Tuning a minibinder against an SCP2 domain protein

Target sequence: MSSEPLHLKDWIGALYAALDQFEPHNARAIRGIAGKLRARIALDKEAVSVGFRGPVLDIRKLKRSAPLAAPSGMTSRACVTSILFGYLGVSEAVAQGQLELRGSATEVINIAAIIEILVDASTRIPPMQKLADQYLALGPTGDLRAEYLARRAAKTALLAHERAFLESAGLLE

Starting binder: MKEKKKFRKSFAKAFFENILDYFLNSPKGISIKIYLDLPNGESVEVKVTTPKQVKAIYKYMKKQI

In silico complex, binder last:
């Protein structure tokens, strides 16, 4: 690990750059969903403003001393790395209060969809996996794998309606 | 525009159905943190702790997206 911590601004920029390089169709999908949206993102003590100027992702540092104005997403390093490692679903993070979303109904759904595209692509793009590892290394997050295994053990079988729902949404492996 | 709306509705359906399925299988319950801006300019905290409330917020958001 470098002697300088990887700040939120650079980390998001690197994630998007890797996505754009390896799966430009998904980078275009994110730009299309975002449109004119400028969202504020907070992770622990850091915050940024993120939006697009044409095809270019524009990220600016924000002061973390106040609640973020909508549209925004707030979460933790533990939550985001658990999501990127596949230990926690985006909808599950919201359900548990680990991912807070603010905005209009359309903005909230679009932010969630953008996160989901990033998470899905990260399973196929090694530089994004490396970025997740680097971000995890910045501090203690507890035992993310143990928490995942405990959740999975508690859910040992899918109910029929769960299975049908997951199949219709394309989420079942 | 029509394709974007179709995508948002499909995604929202899956998103909230996953939340409902989590309710059904979670021993610890739920604490959703969503703050919605209403068309009249007010912002409300959506406090959702029951499956009925999940269905209600989905129904509302489906109409808005």
């Amino acid at each position: 690990m470098s002697s300088e911590p990887l700040h939120l601004k650079d980390w998001i920029g690197a994630l998007y750059a890797a996505l754009d390089q390896f799966e430009p169709h998904n980078a275009r999908a994110i730009r299309g969903i975002a449109g004119k949206l400028r969202a504020r993102i907070a992770l622990d003590k850091e915050a940024v403003s993120v939006g697009f100027r044409g095809p270019v992702l524009d990220i600016r540092k924000l002061k973390r001393s106040a609640p973020l104005a909508a549209p925004s997403g707030m979460t933790s390093r533990a939550c985001v790395t658990s999501i990127l490692f596949g230990y926690l679903g985006v909808s599950e993070a919201v359900a548990q209060g680990q991912l807070e979303l603010r905005g209009s109904a359309t903005e909230v759904i679009n932010i969630a969809a953008i996160i989901e595209i990033l998470v899905d692509a990260s399973t196929r793009i090694p530089p994004m996996q490396k970025l997740a590892d680097q971000y995890l290394a910045l501090g203690p997050t507890g035992d993310l794998r143990a928490e995942y295994l405990a959740r999975r053990a508690a859910k040992t079988a899918l109910l029929a309606h769960e299975r049908a729902f997951l199949e219709s949404a394309g989420l079942l492996e | 525009m029509k394709e974007k709306k179709k995508f948002r509705k499909s995604f929202a359906k899956a998103f909230f159905e996953n939340i409902l399925d989590y309710f059904l299988n979670s021993p610890k319950g739920i604490s959703i943190k969503i703050y919605l801006d209403l068309p009249n300019g007010e912002s409300v905290e959506v406090k959702v702790t029951t499956p009925k409330q999940v269905k209600a917020i989905y129904k509302y958001m489906k109409k808005q997206i």

The target is an SCP2 domain-containing protein from a Paracoccaceae bacterium, possibly just one domain of it. Every structure here is computed, and every verdict on binding is drawn from those models, not from an experiment.

The 65-residue binder starts with its first helix lying against target helices that carry Val90, Val94, Ile109 and Ala112. A binder strand pairs with the target strand at Leu101 and Gly103, and the end of the binder's second helix rests near target Ala105. Each trial is compared with the parent, the best design so far.

1. Changing Leu24 to Lys and Ile34 to Arg is predicted to diminish binding sharply. In the parent, Leu24 on the first helix has no steady target contact, while Ile34 on the strand packs against target Val94 and Val108. The variant cannot be placed reliably on the target. A charge among those valines is a plausible cause, though the two changes are not separated.

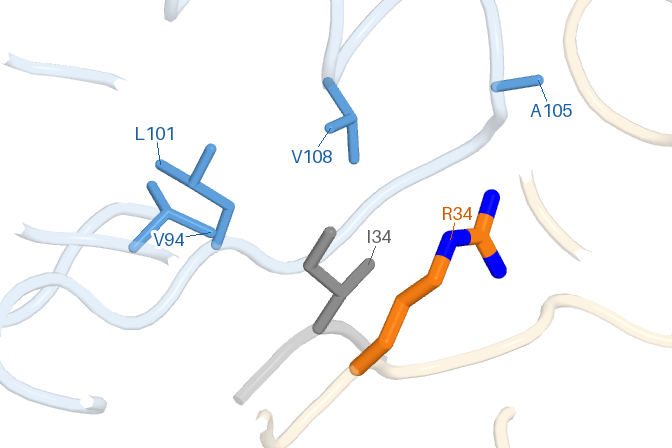
Ile34 to Arg, overlaid on the parent's pose near target Val94 and Val108, with the old side chain gray, the new one orange and target residues blue. In every panel, a dashed line is a polar contact in that particular model; the discussion ignores those that don't recur across predictions.

2. With Ser31 to Val, the modelled interaction gets weaker. Ser31, in the loop before the binder's strand, makes backbone hydrogen bonds with target Ala95 and Gly97. Valine only grazes that area, and binder Ile32 loses its packing on target Val94 and Ala95. The branched side chain may disfavor the loop shape these contacts need.

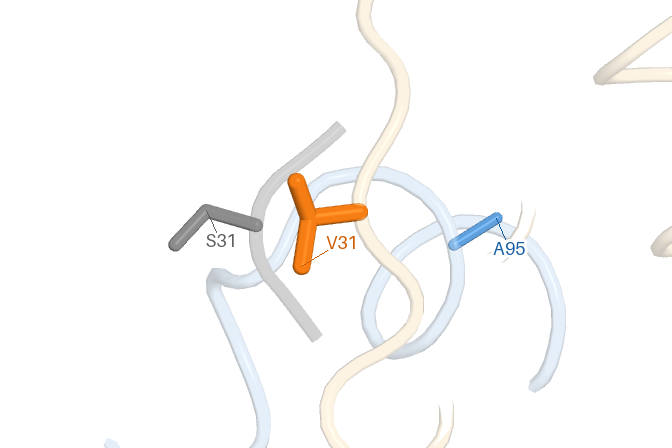
Ser31 to Val beside target Ala95.

3. Lys13 to Asn together with Tyr35 to Glu is predicted to be deleterious. Lys13 has no steady partner, but Tyr35 lies against target Glu100 and Arg102 while its backbone pairs with the target strand. No dependable binding pose emerges for the variant. Losing the ring and setting an acid beside target Glu100 could both hurt, although Asn13 may contribute.

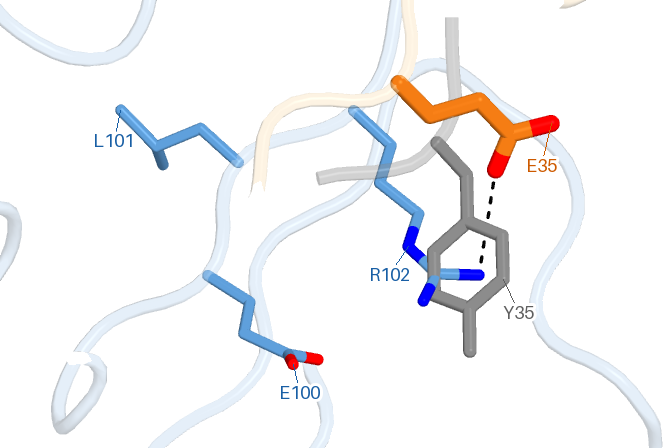
Tyr35 to Glu near target Glu100, Leu101 and Arg102.

4. Pro27 to Lys and Asp37 to Ile are together predicted to boost binding. Loop position 27 makes no steady contact either way. On the strand, Asp37 sits close to the like charge of target Glu107. Isoleucine removes that charge, keeps the backbone bond to target Gly103 and adds packing on target Ala70, although binder Ile34 slips off target Val94. Relief of repulsion is a reasonable explanation, but the credit belongs to the pair, and both changes carry forward.

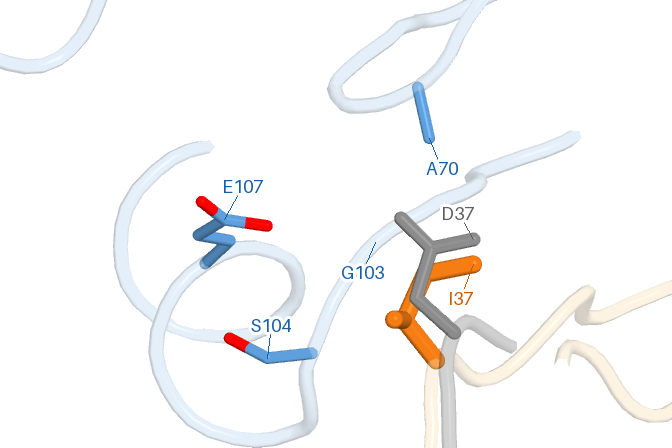
Asp37 to Ile among target Ala70, Gly103 and Glu107.

5. The modelled interaction gets much weaker with Phe7 to Leu and Leu24 to Ala. Phe7, early in the first helix, packs on target Ile33 and Ala113, and leucine keeps neither contact. Position 24 has no steady contact before or after. The lost reach of the ring is the visible suspect, though trimming Leu24 may matter too.

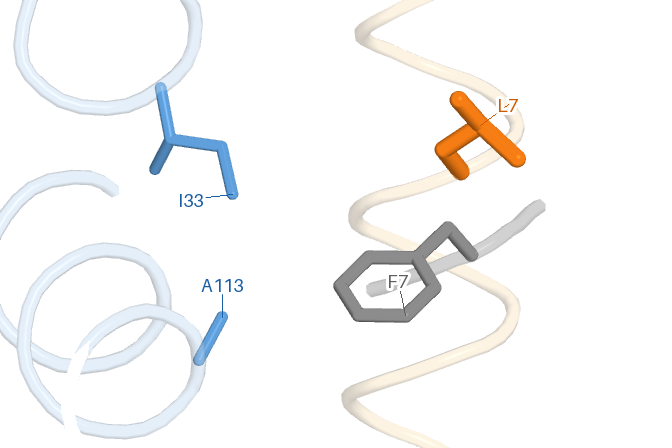
Phe7 to Leu near target Ile33 and Ala113.

6. Leu20 to Trp is predicted to diminish binding. Leu20, on the first helix, has no steady partner, whereas tryptophan reaches target Leu166 and Leu171. Binder Asn25 also gains packing on target Lys155, and binder Ile34 on target Val94. These additions do not explain the decline, and they show that more contact need not mean a better design.

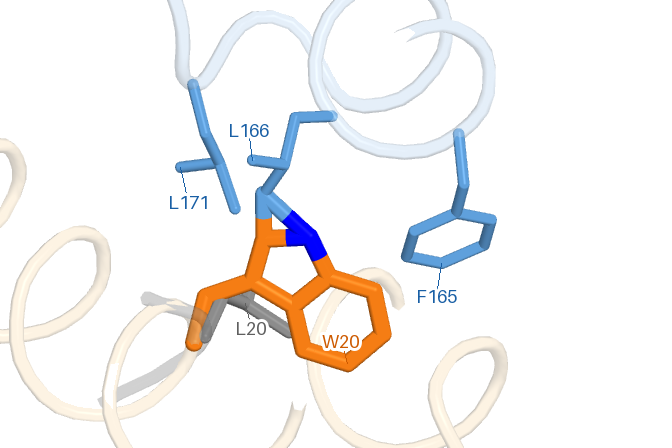
Leu20 to Trp beside target Phe165, Leu166 and Leu171.

7. Phe11 to Tyr is predicted to be neutral. Both rings pack from the first helix onto target Ala112, Ala113 and Glu116. The new hydroxyl allows hydrogen bonds to the target's Glu116 and Ala112 backbone, but contact with target Ile109 disappears. The polar gains may simply offset the lost packing and the cost of shedding water. The parent keeps Phe11.

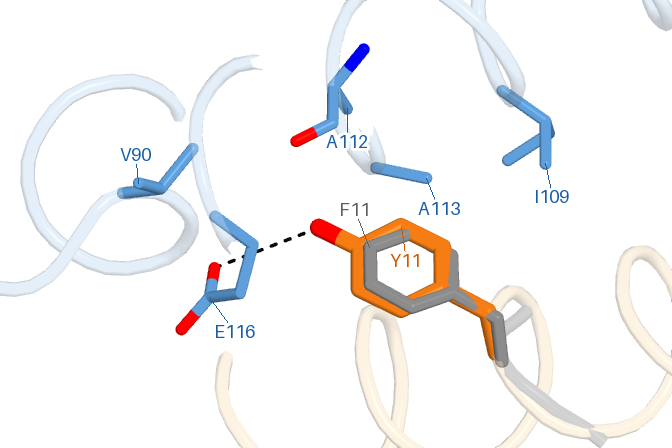
Phe11 to Tyr among target Ile109, Ala112, Ala113 and Glu116.

8. Combining Phe11 to Pro with Asn25 to Met is predicted to be strongly deleterious. The models no longer settle on a bound position. Asn25 has no steady contact in this parent, while Phe11 is well packed against the target helix. Proline removes that ring and tends to break helices, making it the likelier culprit.

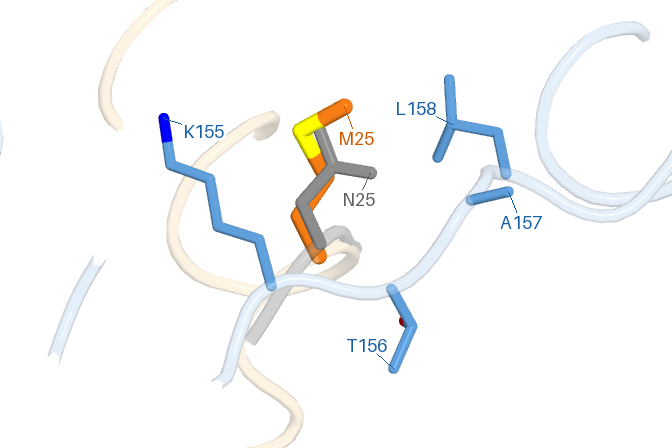
Asn25 to Met near target Lys155, Thr156, Ala157 and Leu158.

9. Leu24 to Met and Asn25 to Tyr leave the modelled interaction about as strong as before. Neither original residue, at the end of the first helix, holds a steady contact. Met24 now packs on target Leu158, Glu162 and Leu166, and Tyr25 lies along the target from Lys155 to Leu158. This surface can accommodate larger side chains, but the pair brings no clear gain and is not kept.

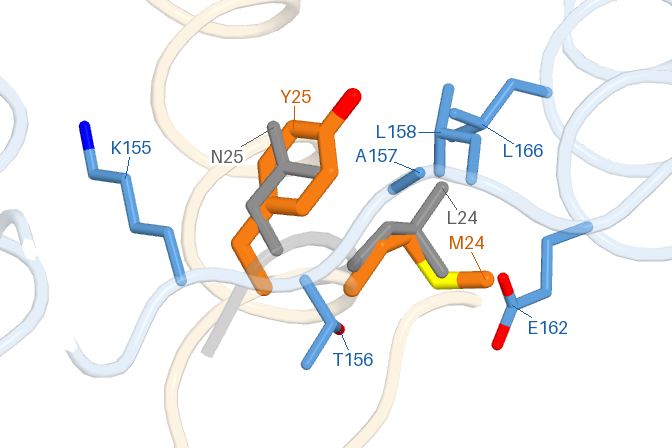
Asn25 to Tyr and Leu24 to Met near target Lys155 through Leu158, Glu162 and Leu166.

10. With Glu17 to Arg, the modelled interaction gets stronger. Glu17, midway along the first helix, has no steady partner. Arginine packs on target Leu166 and Leu171 and hydrogen bonds to the latter's backbone. Binder Lys13, Leu20 and Asn25 also pick up contacts, with target Leu171, Phe165 and Lys155 respectively. A long, positive side chain probably suits the target's tail, which mixes leucines with an acidic end at Glu173. Arg17 joins the parent.

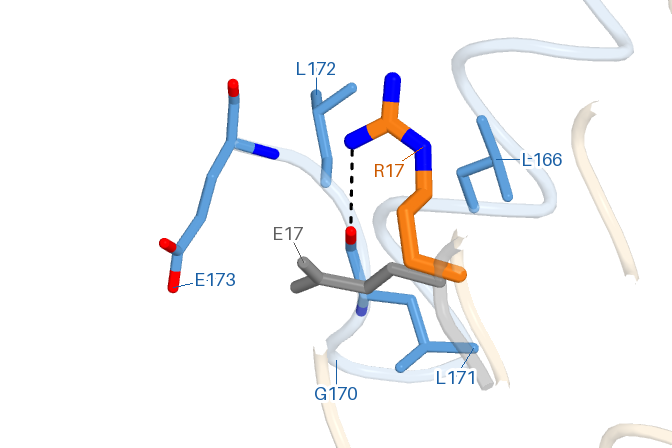
Glu17 to Arg beside target Leu166, Leu171 and Glu173.

11. Arg17 to Met plus Lys27 to Thr is predicted to diminish binding. Methionine packs on target Leu171 and Leu172 but cannot make arginine's hydrogen bond. In this parent, Lys27 has a hydrogen bond to target Thr156 and a salt bridge with target Glu162, and threonine loses both. The result suggests that nonpolar packing does not replace these polar links, without showing which matters more.

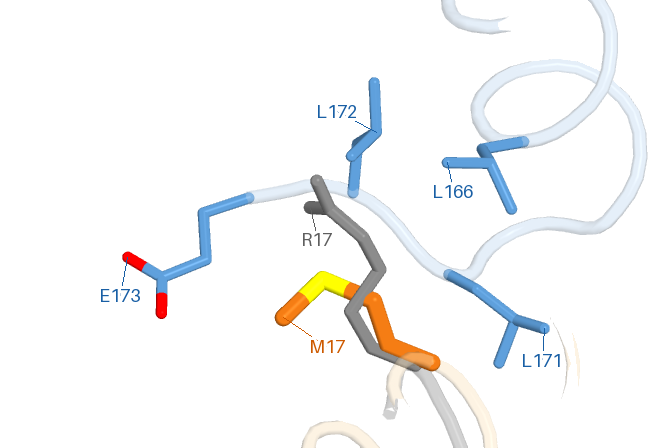
Arg17 to Met near target Leu166, Leu171 and Leu172.

12. The pairing of Asn25 to Thr with Gln64 to Leu is predicted to be beneficial. Asn25 packs on target Lys155, and its backbone bonds to target Thr156. Threonine adds a backbone-to-backbone bond with Thr156 and shifts the packing to target Thr156 and Leu158. On the second helix, Leu64 touches target Ala105 as glutamine does, but offers it a more hydrophobic partner. Either change could help, and both carry forward.

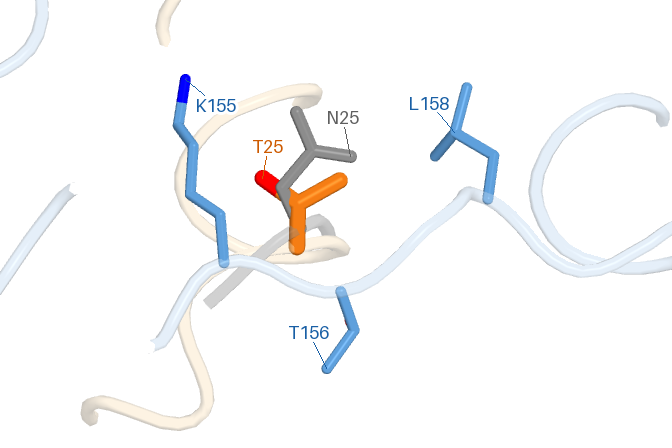
Asn25 to Thr beside target Lys155, Thr156 and Leu158.

13. Arg8 to Trp and Phe15 to Asn make the modelled interaction far weaker. Both sit on the first helix, with Arg8 against target Thr106 and Ile109, and Phe15 nestled among target Val90, Ser91, Val94 and Ala112. The variant has no convincing pose. A small polar side chain seems a poor match for that largely hydrophobic hollow, and the bulk of Trp8 may add trouble.

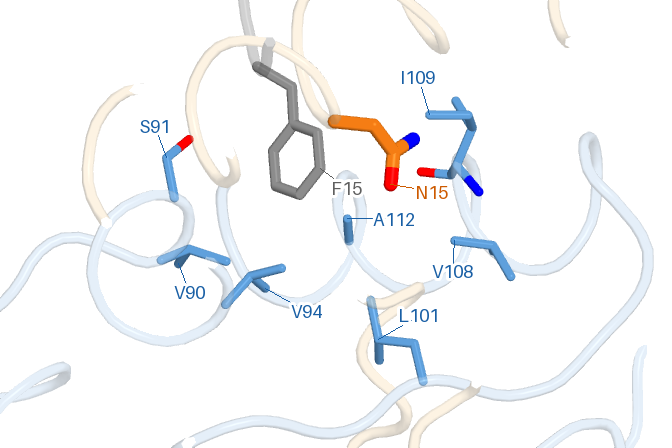
Phe15 to Asn, overlaid on the parent's pose among target Val90, Ser91, Val94 and Ala112.

14. A large drop in binding is predicted for Phe16 to Leu with Leu24 to Met. Phe16 packs on target Leu171, and leucine loses that contact. Leu24 by now touches target Leu158, Glu162 and Leu166, and methionine trades the last for Phe165. Elsewhere, binder Phe15 loses a backbone bond to target Ser91 and binder Met61 leaves target Val108, though other contacts appear. Met24 is tolerated in trial 9, in a different setting, so suspicion leans toward the missing ring.

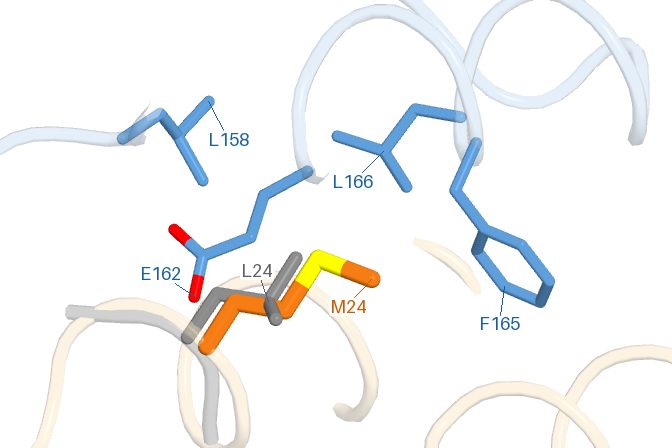
Leu24 to Met near target Leu158, Glu162, Phe165 and Leu166.

15. Phe15 to Leu along with Met61 to Leu is predicted to be severely deleterious. In the parent, Phe15 fills its hollow, and Met61 reaches from the second helix to target Ala105, Val108 and Ile109. The models cannot position the variant with confidence. Both replacements are hydrophobic, which suggests that size and shape matter at one or both sites.

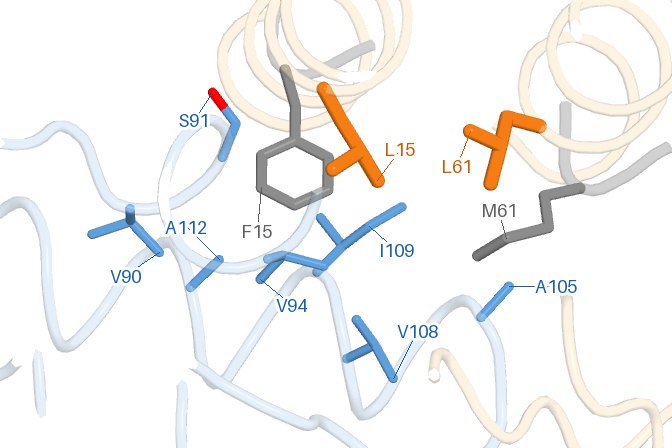
Phe15 to Leu and Met61 to Leu near target Val90, Val94, Ala105, Val108 and Ile109.

16. For Phe11 to Met and Met61 to His, the modelled interaction again gets much weaker. No reliable complex forms. Methionine removes the ring that covers target Ala112, Ala113 and Glu116, while histidine brings polar atoms to the patch around target Val108 and Ile109. Either mismatch could be responsible.

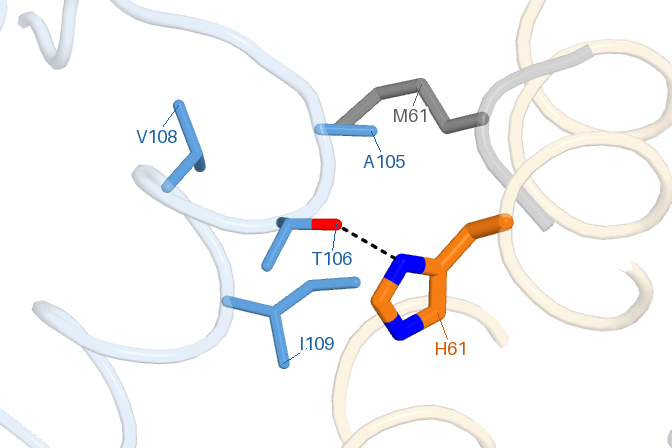
Met61 to His beside target Ala105, Val108 and Ile109.

17. Changing Phe16 to Arg and Thr25 to Ser is predicted to diminish binding greatly. The variant's placement is too uncertain to read contacts from. Arginine puts a charge where the ring meets target Leu171, and serine lacks the methyl group that may help Thr25 pack on target Thr156 and Leu158. Together with trial 14, this points toward Phe16 without isolating it.

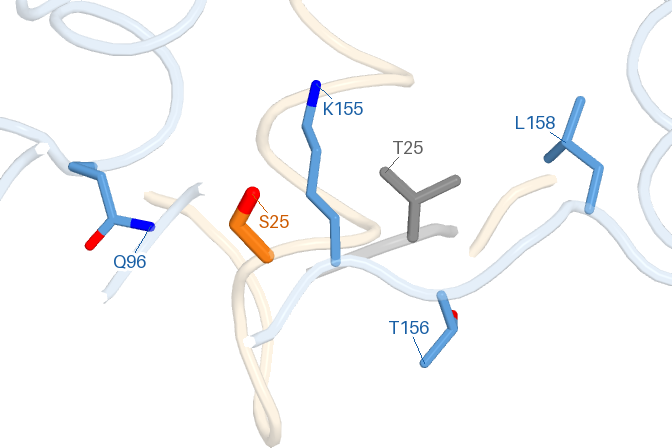
Thr25 to Ser, overlaid on the parent's pose near target Lys155, Thr156 and Leu158.

18. Asn18 to Lys has little effect on predicted binding. From the first helix, Asn18 only brushes target Ser91, while the longer lysine packs against it. Binder Lys55 also gains a hydrogen bond to the backbone of target Ser168. The position seems peripheral, and the parent keeps Asn18.

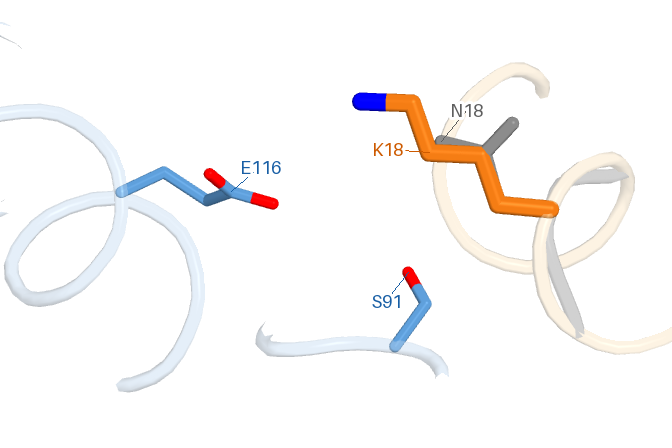
Asn18 to Lys near target Ser91 and Glu116.

19. Lys33 to Arg is predicted to be neutral. Both strand residues pack on target Gly97 and Glu100 and pair through the backbone with target Leu101. Either long, positive side chain appears to do the job, and Lys33 stays.

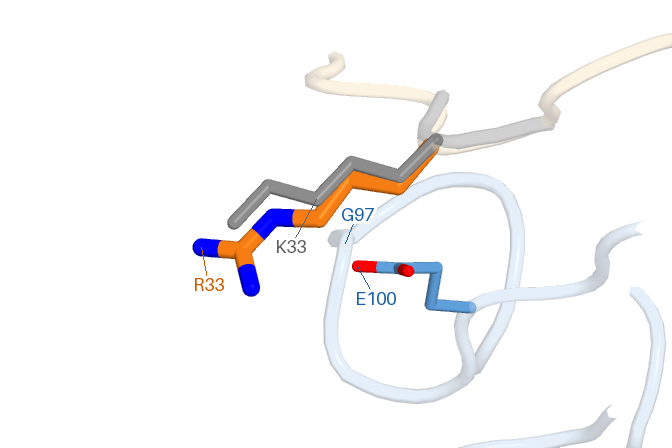
Lys33 to Arg beside target Gly97 and Glu100.

The best design is the one from trial 12, carrying Glu17 to Arg, Asn25 to Thr, Pro27 to Lys, Asp37 to Ile and Gln64 to Leu. It is predicted to bind far better than the starting design, and its interface is modelled with confidence.

Final binder: MKEKKKFRKSFAKAFFRNILDYFLTSKKGISIKIYLILPNGESVEVKVTTPKQVKAIYKYMKKLI

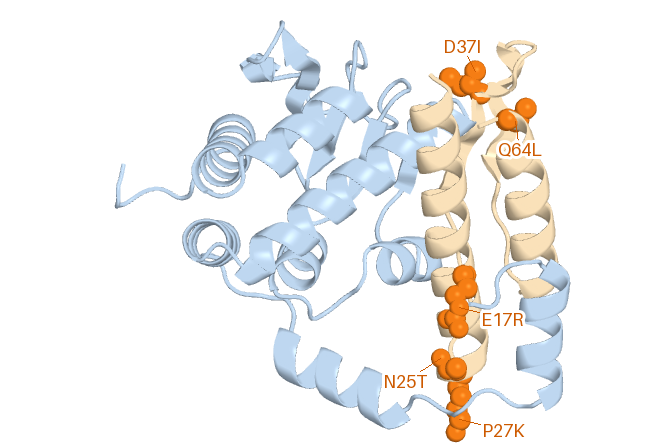
The final complex, with the target pale blue, the binder pale orange and the side chains that differ from the start as orange spheres.

So what does this target want? The predictions favor a hydrophobic center, with binder Phe7, Phe11, Phe15, Ile34 and Met61 covering the target helices around Val94, Val108, Ile109 and Ala113. Tyrosine also serves at position 11. The evidence for the rest comes from paired changes, so their individual weights are uncertain. Beside this center, the models favor intact backbone pairing along the binder's strand, with Ser31 leading in, Lys or Arg at 33, Tyr35, and an uncharged Ile37 near target Glu107.

The predictions also reward reaching the target's last helix and tail. Binder Phe16 and Arg17 meet target Leu171, Leu20 and Leu24 meet target Leu166, and Thr25 bonds to target Thr156. Arg17 is the one gain traced to a single change. Lys27 and Leu64 belong to favored pairs, though Lys27 has no steady contact in the final model.

The predictions argue against shrinking the aromatic anchors, putting proline in the first helix, bringing charged or polar groups into the hydrophobic center, and placing acids beside target glutamates. They also disfavor valine at binder position 31 and tryptophan at 20, where added contact comes with weaker modelled binding.